A nanobody against a Thioclava PqqD family protein

The starting design was a nanobody that sat against the strands and neighbouring loops of a PqqD family protein from Thioclava, using all three of its CDR loops and part of its framework. Every structure and effect described here was computed, and none was measured.

The target: MNAMSQYRVRSECVACPYGDGVAILDLNSNAYFSLDSIGAIVWNLLGDEKSVEEIIDTISGAYSVPRDTVAEDVSVLLTDLHENGLVEAS

The starting nanobody: EVQLVESGGGLVQAGGSLRLSCAASGFTVSDYIMDWYRQAPGKQRVVVASIMSVTKLVYSNSVKGRFTISRDNAKNTVYLQMNSLKPEDTAVYYCAALDPYDYGIPVPPYWGQGTQVTVSS

With each chain numbered sequentially rather than by an antibody scheme, the binder's CDR2 lay over target Val14, Cys16 and Leu25, and its framework met target Leu27 and Asn30. CDR1 and CDR3 both touched target Tyr32, and CDR3 also reached target Tyr18 and Gly19. This design was the first reference, the best so far, from which a mutant was made and against which it was judged.

The first mutant changed binder tyrosine 101 to valine and glycine 104 to alanine. The tyrosine had rested on target Gly19, while the glycine grazed Tyr18 and Ser34. Predicted affinity held about level, and the reference stayed. Val101 only brushed target Tyr18, Ala104 had no lasting partner, and binder Tyr103 gained a backbone hydrogen bond to target Ser34. The ring at 101 seemed dispensable.

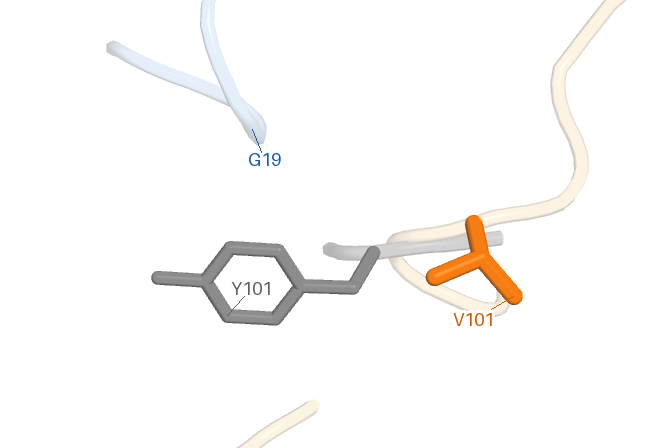
Tyrosine 101 to valine beside target Gly19, with the old side chain gray, the new one orange and the target blue. Only one of the repeated predictions is pictured each time, with dashes for its possible hydrogen bonds; the text counts only contacts that most of the models share.

Next came serine 50 to tyrosine, lysine 56 to valine and proline 100 to tryptophan. The serine had skimmed target Leu25 and Tyr32, the lysine had met Val14 and the Ala15 backbone, and the proline had shared a backbone hydrogen bond with Gly19. The modelled interaction got far weaker. No reliable placement emerged, perhaps because two large rings lacked room.

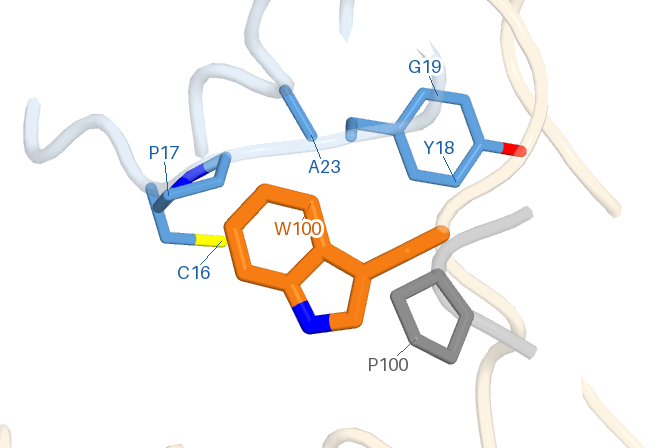
Proline 100 to tryptophan, overlaid on the reference pose near target Tyr18 and Gly19.

Another mutant took aspartate 35 to methionine, lysine 56 to tryptophan and tyrosine 103 to isoleucine. The aspartate had hydrogen-bonded to target Tyr32 and the lysine to Ala15, while the tyrosine grazed Tyr18. Predicted affinity fell steeply. The binder's position became uncertain, plausibly through losing both polar anchors.

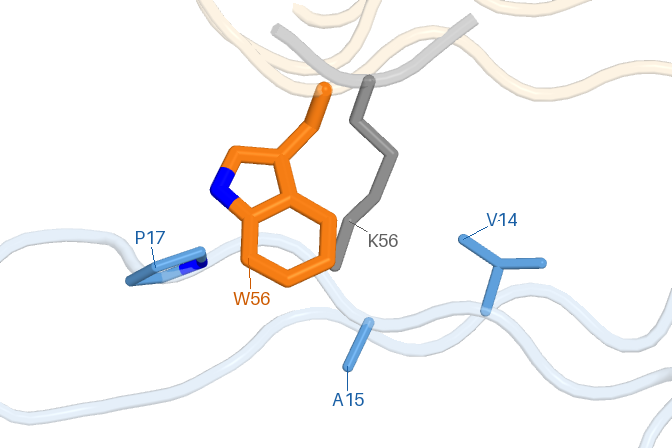
Lysine 56 to tryptophan beside target Val14, Ala15 and Pro17.

In CDR2, valine 58 went to tyrosine and tyrosine 59 to glycine. The valine had leaned on target Val14 and Leu27, and the tyrosine just reached Leu27. The pair was expected to hurt badly. With no dependable structure, crowding at 58 and a loosened backbone at 59 remained only guesses.

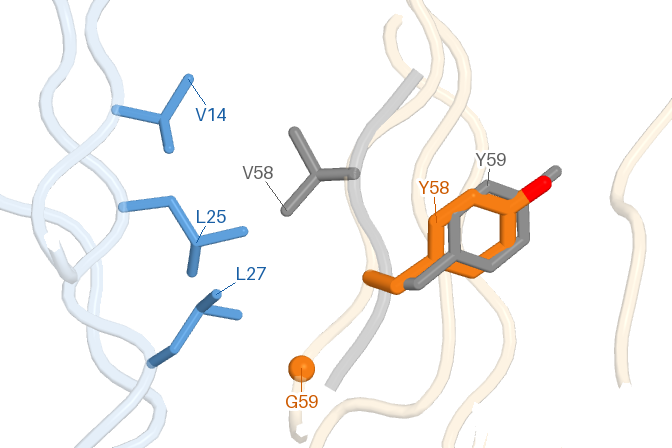
Valine 58 to tyrosine and tyrosine 59 to glycine, overlaid on the reference pose near target Val14, Leu25 and Leu27.

Serine 50 to isoleucine and tyrosine 59 to valine replaced light contacts, the first with target Leu25 and Tyr32, the second with Leu27. This was predicted to diminish binding greatly. The complex had no clear arrangement, and such faint original contacts did not explain why.

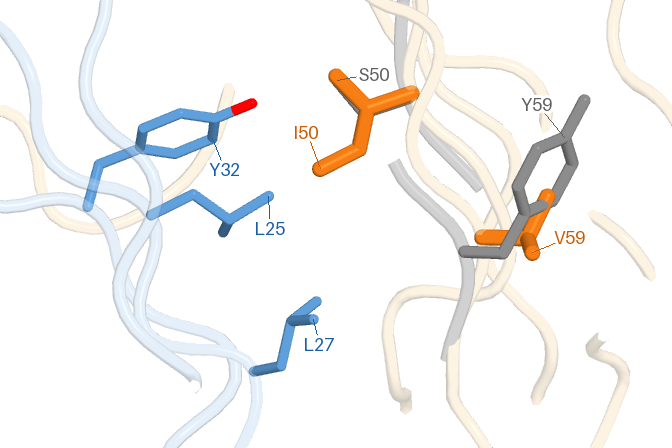
Serine 50 to isoleucine and tyrosine 59 to valine, overlaid on the reference pose near target Leu25, Leu27 and Tyr32.

Methionine 52 to lysine came with proline 100 to phenylalanine. The methionine had covered target Val14, Cys16 and Leu25, and the proline's backbone had bonded to Gly19. Predicted affinity fell sharply, and no trustworthy pose remained. Burying a charge on that greasy patch was probably costly, though the new ring might have contributed.

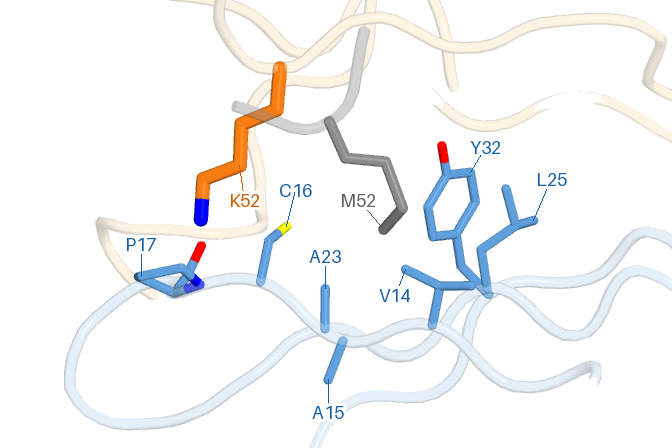
Methionine 52 to lysine, overlaid on the reference pose near target Val14, Cys16 and Leu25.

In CDR3, leucine 98 went to asparagine and tyrosine 103 to arginine. The leucine had lain against target Tyr18 and Tyr32, with the tyrosine brushing Tyr18. The modelled interaction got much weaker. The binder found no definite seat, possibly because polar asparagine was a poor partner for two aromatic rings.

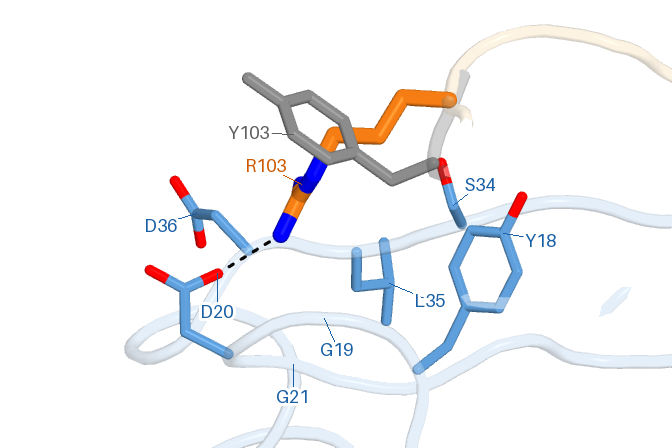
Tyrosine 103 to arginine near target Tyr18, Asp20, Ser34 and Asp36.

The next mutant combined methionine 52 to isoleucine, tyrosine 101 to phenylalanine and isoleucine 105 to leucine. These had touched, respectively, the patch around target Cys16, Gly19, and, faintly, Tyr18 and Tyr32. Together they were expected to hurt severely, and the pose was unresolved. All three changes were conservative, which suggested that shape mattered, perhaps the branching at 52.

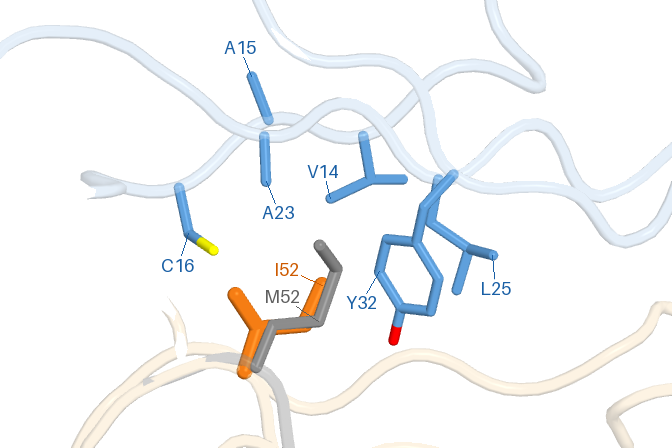
Methionine 52 to isoleucine, overlaid on the reference pose near target Val14, Cys16 and Leu25.

Methionine 52 to tyrosine, on the same patch, was paired with proline 106 to asparagine, where the backbone had bonded to target Tyr32. Predicted affinity again fell a long way, without a convincing placement. Three different replacements now hinted that the patch preferred flexible, unbranched methionine, though none was tested alone.

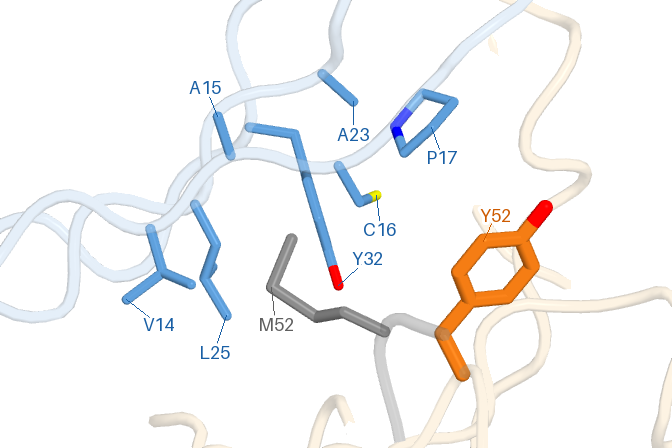
Methionine 52 to tyrosine, overlaid on the reference pose near target Cys16, Ala23 and Leu25.

Then came tyrosine 101 to serine and proline 106 to leucine, at the contacts with target Gly19 and the Tyr32 backbone. The modelled interaction got stronger, and this mutant became the reference. Ser101 made no stable contact, while Leu106 kept the backbone bond and also pressed against target Tyr32 and Ser34. That packing may have helped, but CDR3 also shifted, bringing binder Pro100 into a backbone hydrogen bond with target Ser34.

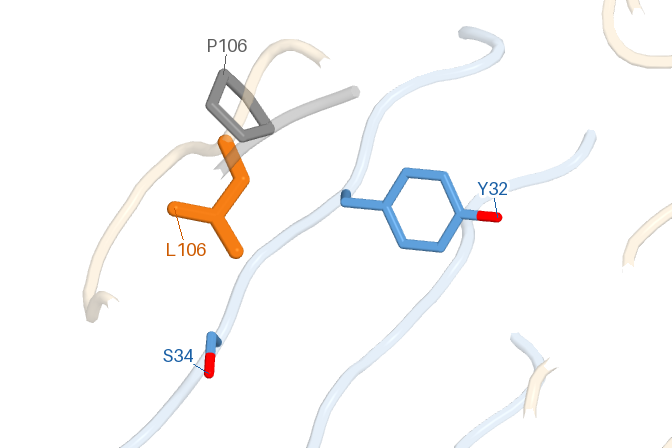
Proline 106 to leucine beside target Tyr32 and Ser34.

On this background, aspartate 35 went to tryptophan, proline 100 to phenylalanine and glycine 104 to tryptophan. The aspartate had bonded to target Tyr32, and the other two to Ser34 through their backbones. The set was predicted to diminish binding drastically. No credible pose was found, and three bulky rings probably crowded these close approaches.

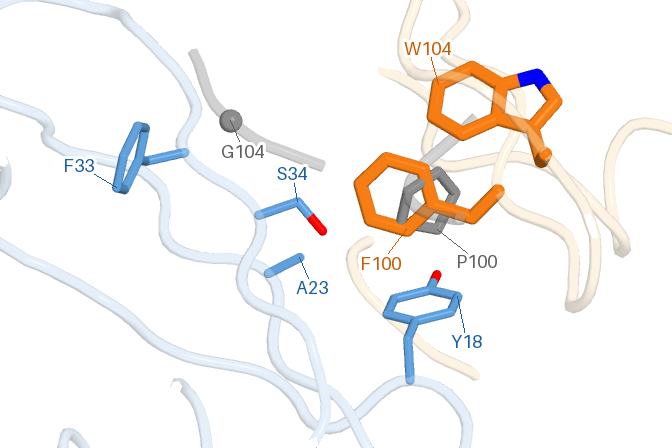
Proline 100 to phenylalanine and glycine 104 to tryptophan, overlaid on the reference pose near target Tyr18, Phe33 and Ser34.

Serine 53 to isoleucine accompanied tyrosine 103 to proline. The serine had grazed target Cys16 and Tyr18, and the tyrosine now lay along target Ser34, Leu35 and Asp36. Predicted affinity fell heavily, leaving the placement in doubt. Proline may have both removed that packing and bent the loop.

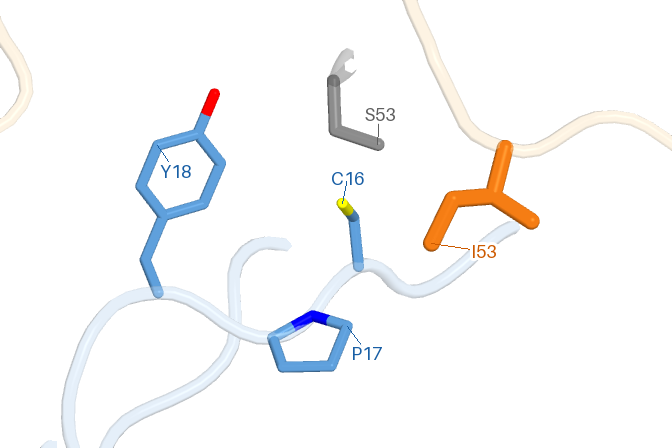
Serine 53 to isoleucine, overlaid on the reference pose near target Cys16, Pro17 and Tyr18.

Isoleucine 33 to proline and leucine 106 to glutamine followed. Both had touched target Tyr32, the isoleucine also meeting Tyr18 and the leucine Ser34. The changes were expected to hurt. Pro33 kept the same partners, whereas Gln106 lay against target Phe33 without the backbone bond to Tyr32, a loss that may have accounted for the decline.

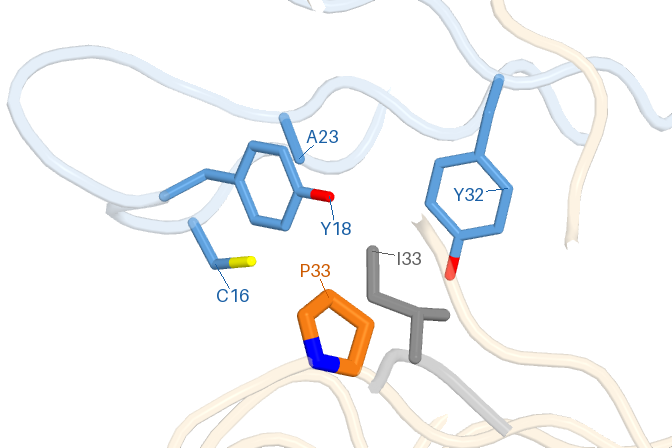
Isoleucine 33 to proline among target Cys16, Tyr18, Ala23 and Tyr32.

Another mutant changed isoleucine 33 to phenylalanine, lysine 56 to leucine and tyrosine 103 to lysine. Their target partners had been, in turn, Tyr18 and Tyr32, Val14 and Cys16, and Ser34 through Asp36. The modelled interaction was essentially unchanged, and the reference stood. Phe33 met target Cys16, Ala23 and Tyr32, Leu56 preserved the lysine's packing, and Lys103 scarcely reached target Ser34. Gains and losses may have cancelled.

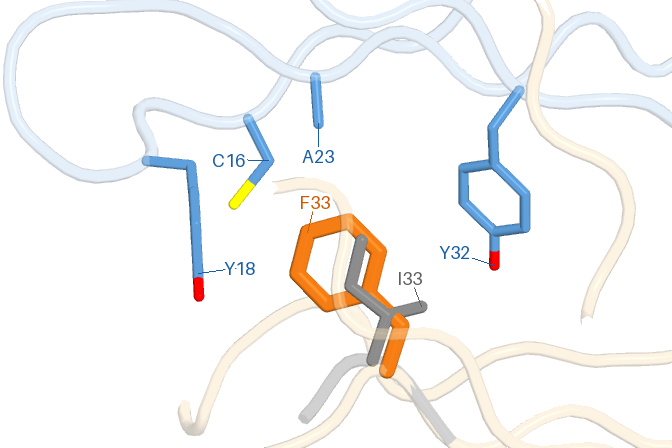
Isoleucine 33 to phenylalanine among target Cys16, Tyr18, Ala23 and Tyr32.

Leucine 98 to isoleucine was then joined by valine 107 to leucine. The old leucine had rested on target Tyr32, and the valine had no consistent contact. Predicted affinity rose, and both changes were carried forward. Ile98 still met target Tyr32, while Leu107 bonded to its backbone and lay against target Tyr32, Phe33 and Ser34. These new contacts made 107 the likelier contributor, although the two were never separated.

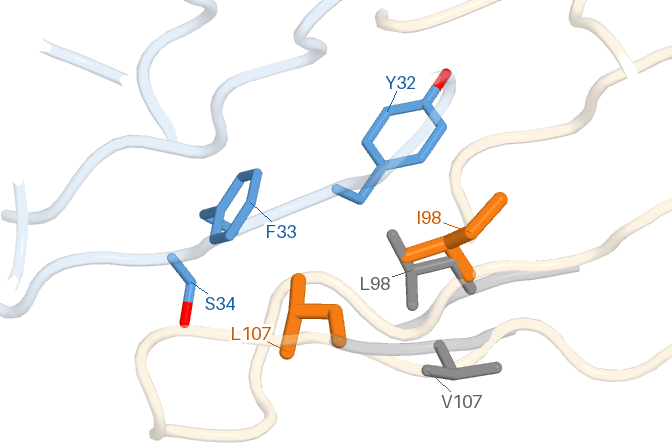
Valine 107 to leucine and leucine 98 to isoleucine beside target Tyr32, Phe33 and Ser34.

Next, serine 53 went to tyrosine and tyrosine 103 to histidine. The serine had skimmed target Cys16 and Tyr18, and the tyrosine had leaned on Asp36. The modelled interaction got weaker. Tyr53 settled against target Tyr18, but His103 held no steady contact, so the loss at 103 may have outweighed the added ring.

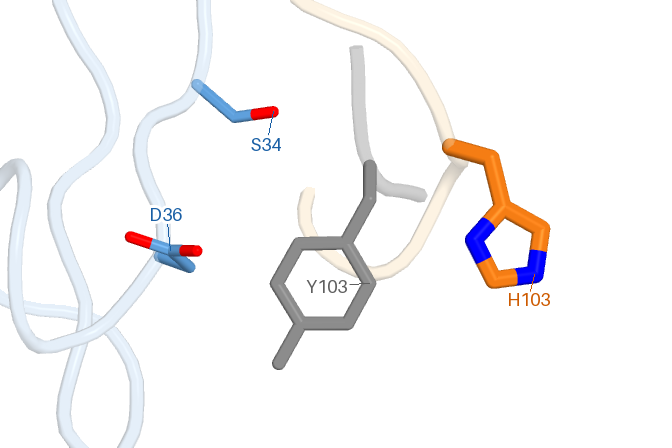
Tyrosine 103 to histidine near target Ser34 and Asp36.

Serine 101 to tyrosine, isoleucine 105 to leucine and leucine 106 to proline came together. The serine had no regular partner, the isoleucine had touched target Phe33 and Asn84, and the leucine Phe33. The trio was predicted to boost binding and became the reference. Tyr101 remained free and Pro106 stayed on target Phe33, while Leu105 reached target Phe33, Leu35 and Leu81. That hydrophobic cluster plausibly suited leucine. The same change had appeared in a poor mutant earlier, but with other companions and before the loop shifted.

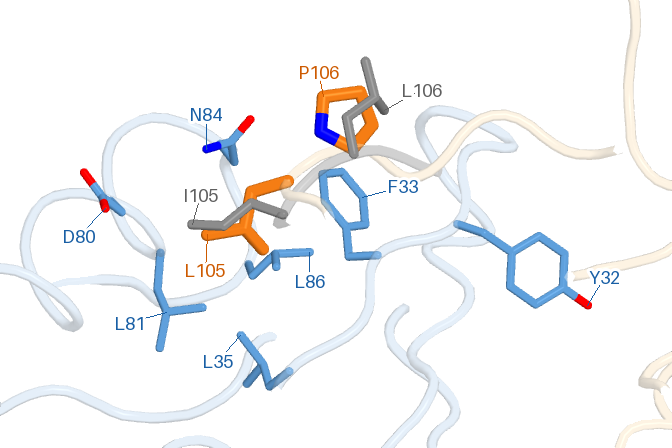
Isoleucine 105 to leucine and leucine 106 to proline near target Phe33, Leu35, Leu81 and Asn84.

The binder's own tyrosine 32 then went to threonine, with serine 50 to arginine and glycine 104 to tyrosine. The old tyrosine had grazed target Tyr18, the serine had hydrogen-bonded to target Tyr32, and the glycine's backbone to Ser34. Predicted affinity fell dramatically. No secure pose emerged, probably because large side chains did not fit where two small residues had approached closely.

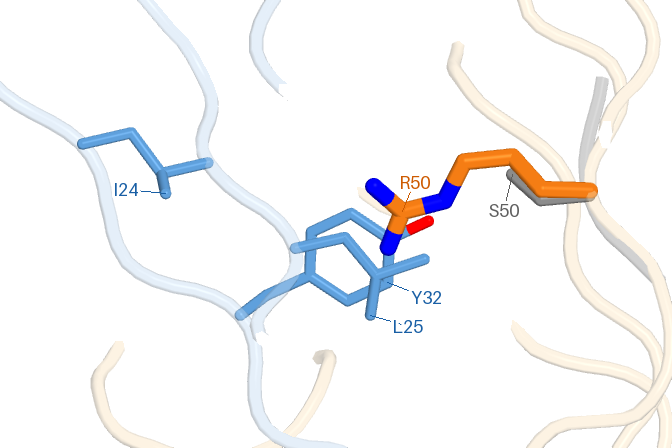
Serine 50 to arginine, overlaid on the reference pose near target Ile24, Leu25 and Tyr32.

Lysine 56 to alanine was combined with leucine 105 to isoleucine and leucine 107 to phenylalanine. The lysine had held target Val14 and Ala15, while the leucines had engaged the target's Phe33 cluster and Tyr32 backbone, respectively. This was expected to hurt greatly. Ala56 lost steady contact, yet Ile105 kept its partners and added target Asp80 and Asn84, and Phe107 kept its bond and met target Phe33 and Ser34. Shortening residue 56 was a plausible cause, and touching more residues need not have meant a better fit.

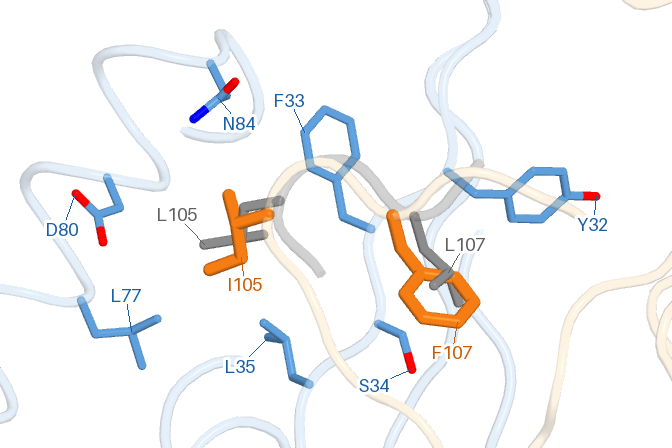
Leucine 105 to isoleucine and leucine 107 to phenylalanine near target Tyr32, Phe33, Leu35 and Asn84.

The best design overall was therefore the mutant that introduced Leu105 while restoring Tyr101 and Pro106. Its predicted affinity was far above that of the start, from which it differed only by leucine 98 to isoleucine, isoleucine 105 to leucine and valine 107 to leucine, and its interface was modelled with confidence.

The final nanobody: EVQLVESGGGLVQAGGSLRLSCAASGFTVSDYIMDWYRQAPGKQRVVVASIMSVTKLVYSNSVKGRFTISRDNAKNTVYLQMNSLKPEDTAVYYCAAIDPYDYGLPLPPYWGQGTQVTVSS

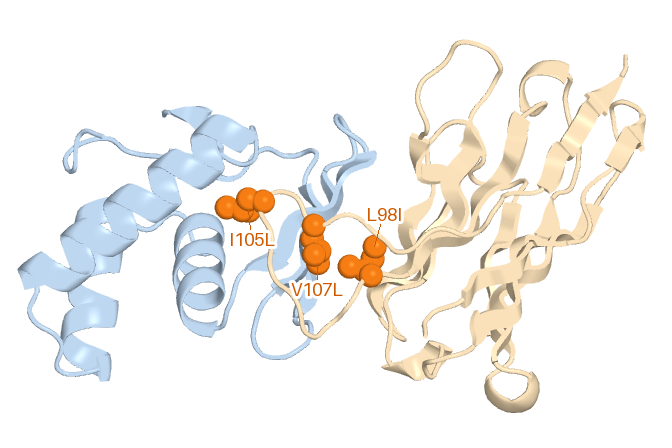
The whole final complex, with the target pale blue, the binder pale orange and side chains that differ from the start as orange spheres.

What the predictions favored was a CDR3 running along the target strand from Tyr32 to Leu35. Binder Gly104 and Leu107 supplied backbone hydrogen bonds, Leu105 met target Phe33, Leu35 and Leu81, and binder Tyr103 lay beside target Asp36. Around target Tyr18 and Tyr32, they favored hydrophobic side chains at binder positions 33 and 98, with the binder's small, polar Asp35 and Ser50 bonding to target Tyr32. Over target Val14 and Cys16, they favored methionine at 52 and a lysine or leucine at 56, while position 101 was tolerant.

Since changes always came in groups, the cautions were inferences too. The predictions argued against bulk at binder positions 35, 50, 100 and 104, against replacing Met52 or shortening residue 56, and against polar amides at 98 and 106.